# Nanobody substitutions against a plasmid stabilization protein

An arginine projects from a helix of the target, a plasmid stabilization system protein from Methanomicrobiales, offering a binder both a positive charge and a long stem to rest against. Nearby strands and loops complete the site with a mix of hydrophobic and polar side chains.

Target sequence: MYTVQLTRRAEKDLLDLPKKDARRIRAALNELAAEQNPQSCVKKLKGHEQVPLFSLGIGTYRAILTIENGIFVIFVITIDHRGPVYRNV

Starting nanobody: QVQLQESGGGLVQPGGSLRLSCAASGFKVSDDFMNWVRQAPEKGLEWVSAIIGVNSHTYYKDSVKGRFTVSRDNAKNTLYLQMNSLKPEDAAQYYCAKLDYRHGKLYYYRGQGTQVTVSS

Predicted complex (target, then binder):
Amino acid sequence: MYTVQLTRRAEKDLLDLPKKDARRIRAALNELAAEQNPQSCVKKLKGHEQVPLFSLGIGTYRAILTIENGIFVIFVITIDHRGPVYRNV
Amino acid sequence: QVQLQESGGGLVQPGGSLRLSCAASGFKVSDDFMNWVRQAPEKGLEWVSAIIGVNSHTYYKDSVKGRFTVSRDNAKNTLYLQMNSLKPEDAAQYYCAKLDYRHGKLYYYRGQGTQVTVSS
Repeated sequence: MYTVQLTRRAEKDLLDLPKKDARRIRAALNELAAEQNPQSCVKKLKGHEQVPLFSLGIGTYRAILTIENGIFVIFVITIDHRGPVYRNV
Repeated sequence: QVQLQESGGGLVQPGGSLRLSCAASGFKVSDDFMNWVRQAPEKGLEWVSAIIGVNSHTYYKDSVKGRFTVSRDNAKNTLYLQMNSLKPEDAAQYYCAKLDYRHGKLYYYRGQGTQVTVSS
């Protein structure tokens, strides 16, 4: 239903990971894209109330993404290791 | 080395227009999630607009929708913000920003900014 598009930065992030981890992350993003309401499956990024960013947790990684519902696209901005649960900007 | 330099601010009357520019070096604006943010005196940073993807998908804070337009010129590696129908509440220091997200924290990598003043 949704399609997944990666920024050039996100593509590089995946290429720098072990291939097994990269495959797991891509599979999780594809599962998210198959959801009827992908936004219900992700966390809003804290500290910047109006920034249209969300996170999807995948093991020890976190995909940072934005969702464009009007054209059914998930844009993946970067892949990061999970940090502390709390905190601000 | 990543560098961002904003320009195009100034003094304008309510209802007026300004076009801000952001010259980037050390990375390609076409490869990233690029943002405009602003800061009024004694206030924190406020996100305004963003542009992403090869097809230039754009996002706007609700209060600027229909008045502001973000765009980029990939050949010049430059980001723009066209601001129309300016209001006193739009007065702020404006920054273009590349997001950096590390260890669960969001950082804006930005330039020195350019001042927009709106007064009658």

All structures and changes in binding described here are computed, and none is measured. Residues are numbered sequentially along each chain, not by an antibody scheme, which makes that arginine R9. Each trial makes one substitution in the parent sequence, the best binder so far.

## Trial 1: D100L

What happens when leucine replaces the binder's D100, in CDR3?

Prediction: D100L ranks higher and becomes the parent sequence. The aspartate forms a salt bridge with target R9, whereas leucine only grazes it, and binder H103 loses its backbone hydrogen bond to target D80. These losses do not explain the gain, but they show that a modelled salt bridge can be dispensable.

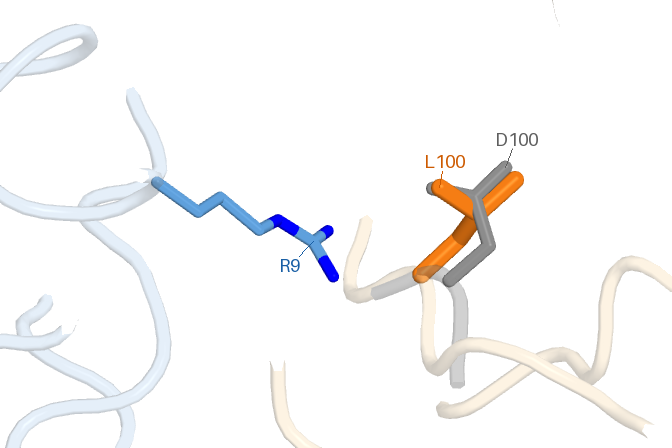
D100L is shown with the old side chain in gray, the new one in orange and target R9 in blue. Only one of the repeated predictions is pictured each time, with dashes for its possible hydrogen bonds; the text follows the consensus of the predictions, so the two can differ.

## Trial 2: L99I

Does it matter where the side chain branches at binder position 99, in CDR3?

Prediction: L99I is computed to be favorable and is carried forward. Both residues make a backbone hydrogen bond to target R9, and isoleucine adds contact with target L53 and I77. Binder F33, W47 and Y59 also come to rest against target P52. Branching nearer the backbone may help seat the loop on this hydrophobic surface.

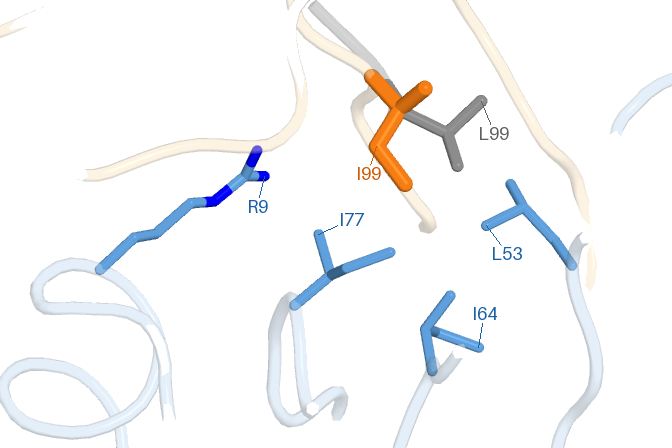
L99I is shown with target R9, L53, I64 and I77.

## Trial 3: I52L

How does leucine compare with isoleucine at binder position 52, in CDR2?

Prediction: I52L ranks about the same, so the parent sequence stays. Isoleucine lies against target T7, T66, F75 and I77, while leucine keeps only F75 and I77. Elsewhere, binder D31 gains a salt bridge with target K12 and binder Y59 meets target E68, which may offset the lost threonine contacts.

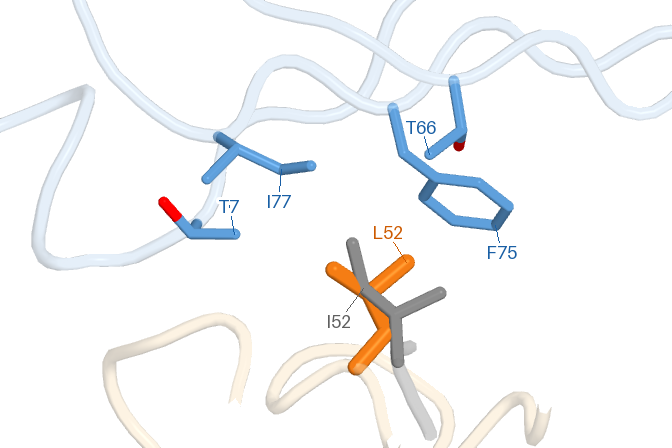
I52L is shown with target T7, T66, F75 and I77.

## Trial 4: D32F

What does an aromatic ring do in place of the binder's D32, in CDR1?

Prediction: With D32F, predicted affinity decreases sharply, and aspartate is retained. Both residues lean on target R9, but only aspartate forms a salt bridge with it. The binder also shifts its pose, and its I99 leaves target L53. Nonpolar contact with this arginine seems a poor substitute for a well-placed negative charge.

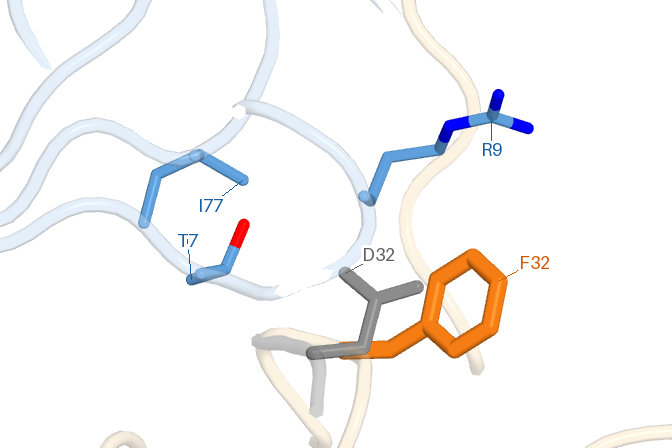
D32F is shown with target T7, R9 and I77.

## Trial 5: Y101N

What follows when the binder's Y101, in CDR3, becomes asparagine?

Prediction: Y101N ranks lower and is set aside. Tyrosine spans target L45, R62, I64 and D80, while asparagine reaches only T78 and D80. Other contacts rearrange, with new hydrogen bonds from binder H57 to target E68 and from binder Y59 to target T66. A polar amide may be poorly repaid for shedding water at this partly hydrophobic patch.

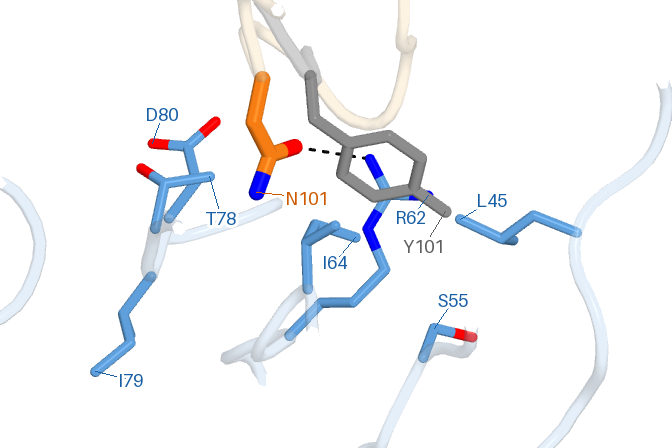
Y101N is shown with target L45, S55, R62, I64, T78, I79 and D80.

## Trial 6: D32E

What if binder position 32 keeps its charge but grows by one carbon?

Prediction: The modelled interaction gets weaker with D32E, and the parent sequence stands. Aspartate's close contact and salt bridge with target R9 give way to a glancing touch on target R8, although binder Y101 gains a hydrogen bond to target R62. The length of the acid appears to matter as well as its charge.

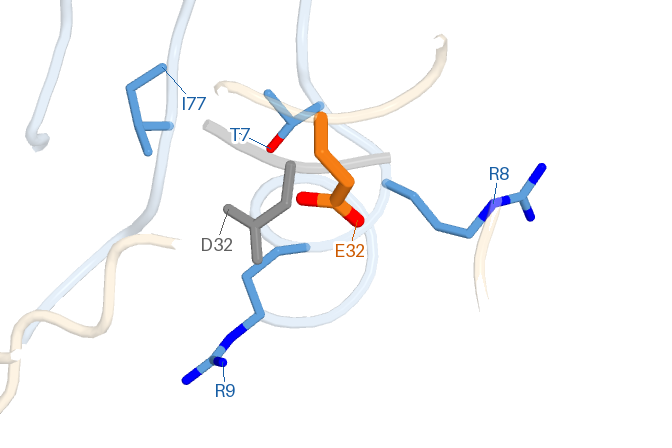
D32E is shown with target T7, R8, R9 and I77.

## Trial 7: L106Y

How does the binder respond to tyrosine in place of L106, in CDR3?

Prediction: L106Y is much less likely to bind, by the model, and is dropped. Leucine rests on target H48, whereas tyrosine lies along L45, K46 and G47 of the same loop. The pose moves, binder F33 and Y59 leave target P52, and binder K61 loses its hydrogen bond to target Q50. The ring may find room only by disturbing the rest of the interface.

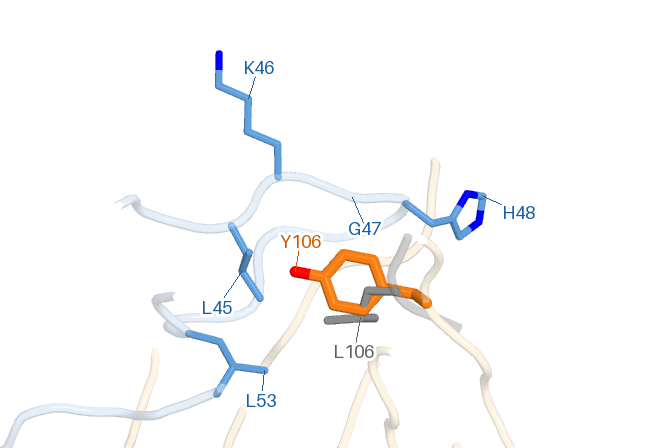
L106Y is shown with target L45, K46, G47, H48 and L53.

## Trial 8: F33W

What comes of enlarging the binder's F33, in CDR1, to tryptophan?

Prediction: F33W is computed to be strongly unfavorable, so phenylalanine stays. Both rings contact target L53 and I77, but tryptophan trades P52 for V51 and T66. Binder Y59 also loses target P52, despite gains elsewhere for binder Y101 and Y108. The larger ring probably fits this central patch less well, even though it touches more of the target.

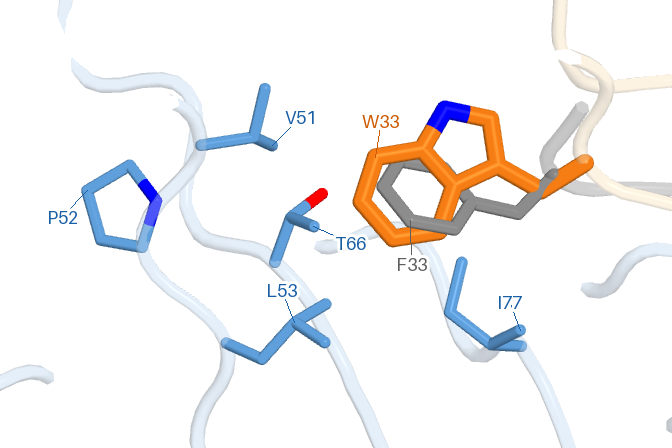
F33W is shown with target V51, P52, L53, T66 and I77.

## Trial 9: Y101A

What happens when the binder's Y101 is trimmed to alanine?

Prediction: Y101A leaves predicted affinity essentially unchanged and is not adopted. Alanine keeps target D80 and gives up L45, R62 and I64. Binder H57 and Y59 gain the same hydrogen bonds as with asparagine, so those alone cannot explain why alanine fares better than it. Perhaps tyrosine's ring contacts are offset by a cost of placing its polar group here, a cost that alanine avoids.

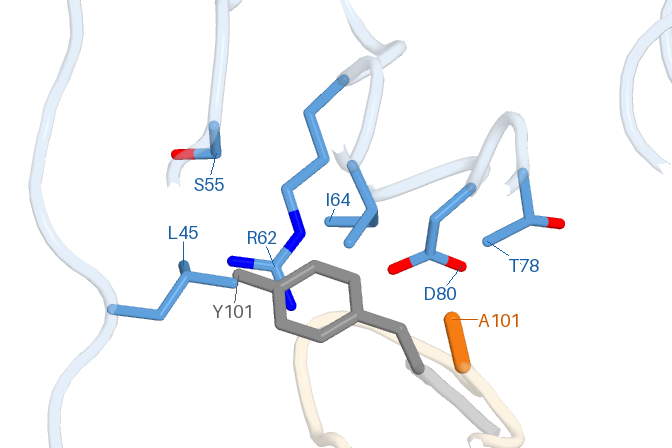
Y101A is shown with target L45, S55, R62, I64, T78 and D80.

## Trial 10: N55D

What is the effect of a negative charge at binder position 55, in CDR2?

Prediction: N55D is computed to be roughly neutral, and the parent sequence is kept. Neither residue makes lasting contact with the target, which may explain the tolerance. Farther off, binder L106 meets target L53 and binder Y108 meets target H48, while binder K61 loses its hydrogen bond to target Q50.

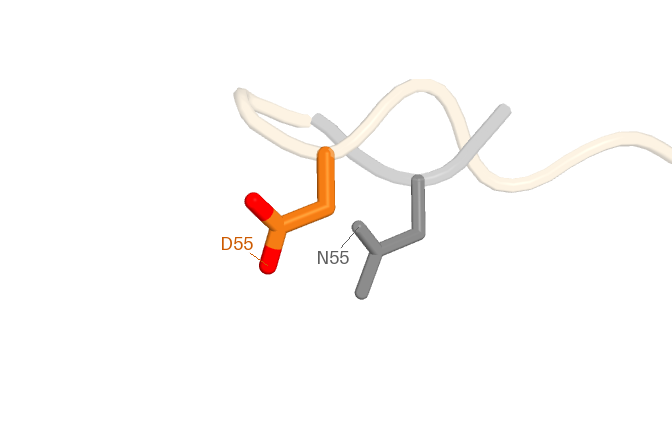
N55D is shown with no target residue near enough to be drawn.

## Trial 11: L106H

How does histidine fare in place of the binder's L106?

Prediction: L106H ranks far lower, and leucine remains. The contact moves from target H48 to G47. As with tyrosine, binder F33 and Y59 lose target P52, and the hydrogen bond from binder K61 to target Q50 disappears. Both rings carry polar groups and cause similar losses, suggesting that this loop suits an aliphatic partner.

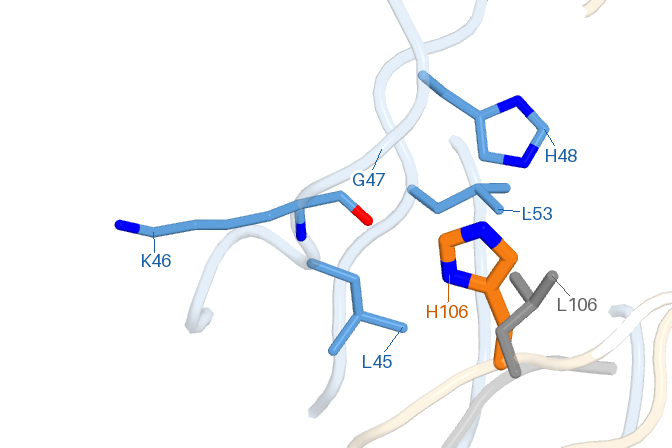
L106H is shown with target L45, K46, G47, H48 and L53.

## Trial 12: Y101F

What does removing only the hydroxyl from the binder's Y101 do?

Prediction: Predicted affinity increases with Y101F, which joins the parent sequence. Phenylalanine keeps target L45, R62, I64 and D80 and adds T78. Binder G104 gains a backbone hydrogen bond to target R62, although binder I99 loses target L53. Taken with asparagine and alanine, this suggests that the patch rewards a ring when no polar group comes with it.

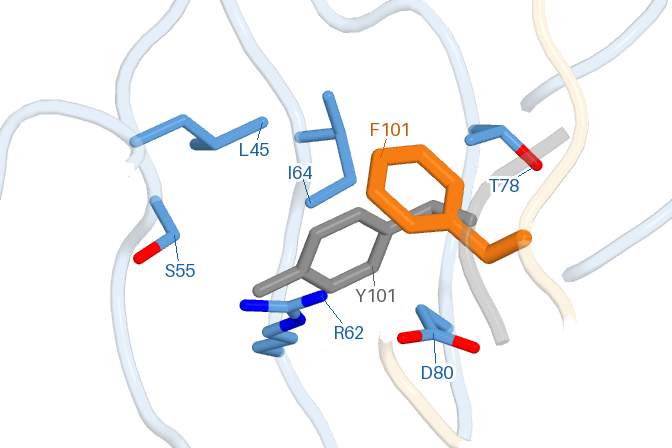
Y101F is shown with target L45, S55, R62, I64, T78 and D80.

## Trial 13: Y108F

What does the same substitution do at binder position 108, also in CDR3?

Prediction: Y108F makes the modelled interaction much weaker and is discarded. Tyrosine only brushes target V51, while phenylalanine settles against it in a shifted pose. Binder F101 and G104 lose target R62, and binder K61 loses its hydrogen bond to target Q50. New contacts, including a salt bridge from binder D31 to target R8, do not compensate. The hydroxyl may help position CDR3 indirectly.

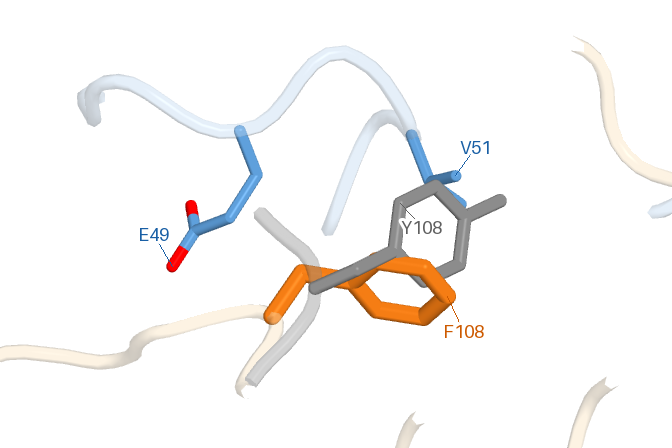
Y108F is shown with target E49 and V51, the old binder laid onto the new pose.

## Trial 14: D32E

How does glutamate at binder position 32 behave now that F101 is present?

Prediction: D32E is again computed to be unfavorable and is left out. This time both acids lie against target R9 and form the salt bridge, while binder F101 loses contact with target R62. A broken salt bridge therefore cannot be the whole explanation for glutamate's results, and the shorter acid may simply fit with less strain.

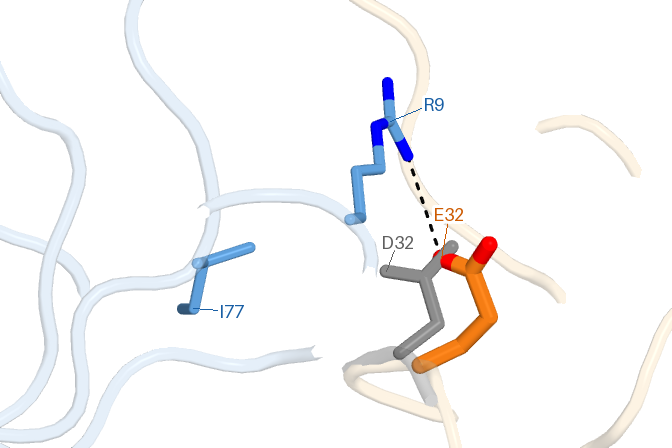
D32E is shown with target R9 and I77.

## Trial 15: D31Y

What happens when tyrosine replaces the binder's D31, in CDR1?

Prediction: D31Y brings a large decrease in predicted affinity, so aspartate stays. Both residues contact target R8, but the hydrogen bond between the backbones switches from target R9 to R8. Binder F101 loses target R62, while binder Y59 gains a hydrogen bond to target E68. The bulky ring may pull CDR1 out of alignment with the helix, and it also removes a negative charge from beside the arginines.

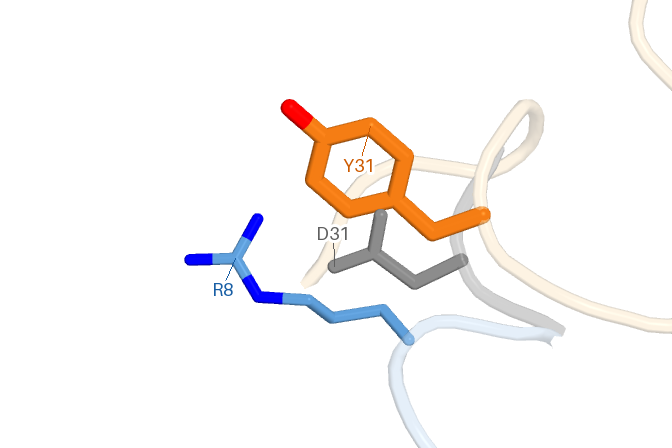
D31Y is shown with target R8.

## Trial 16: I99L

What if binder position 99 returns to leucine in the current parent sequence?

Prediction: I99L ranks lower, and isoleucine is kept. Both residues make the backbone hydrogen bond to target R9 and touch target I77, so local contacts do not explain the difference. Binder K61 does lose its hydrogen bond to target Q50, consistent with the branching at position 99 affecting how the whole binder sits.

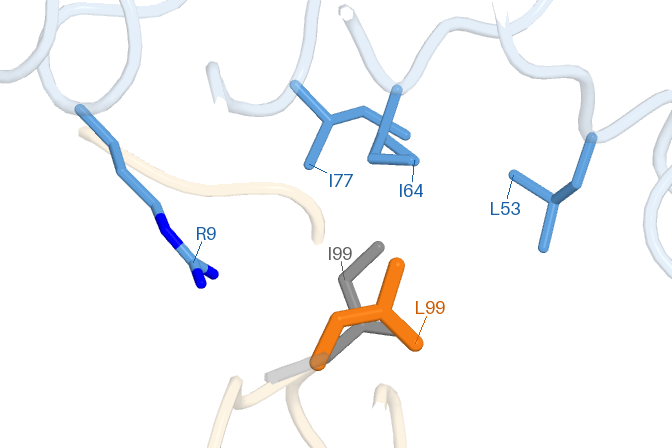
I99L is shown with target R9, L53, I64 and I77.

## The resulting design

The best design carries L99I, D100L and Y101F. It ranks far higher than the start, and its interface is predicted with confidence.

Final sequence: QVQLQESGGGLVQPGGSLRLSCAASGFKVSDDFMNWVRQAPEKGLEWVSAIIGVNSHTYYKDSVKGRFTVSRDNAKNTLYLQMNSLKPEDAAQYYCAKILFRHGKLYYYRGQGTQVTVSS

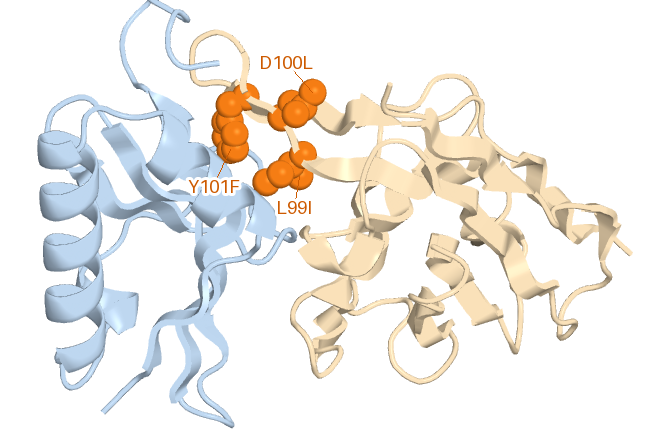
The whole final complex is shown with the target in pale blue, the binder in pale orange and the side chains that differ from the start as orange spheres.

## What this target wants from a binder

At the target's R8 and R9, the predictions favor short acids at binder positions 31 and 32, with D32 supplying the salt bridge. Position 100 does better with leucine than with another acid.

Across the strands and loops, they favor closely fitting hydrophobic side chains. Binder F33 covers target P52, L53 and I77, binder I99 also meets I77, and binder F101 spans target L45, R62, I64, T78 and D80. Either isoleucine or leucine serves at binder position 52, against target F75 and I77. Binder L106 suits target H48, and tyrosine is preferred at 108 despite little direct contact. Binder W47, H57, Y59 and K61 complete the interface, though no trial varies them.

The predictions argue against glutamate or phenylalanine at binder position 32, tyrosine at 31, tryptophan at 33, asparagine at 101, tyrosine or histidine at 106, and phenylalanine at 108. Many of these substitutions gain a contact somewhere while losing others, so each is best judged by the whole modelled interface.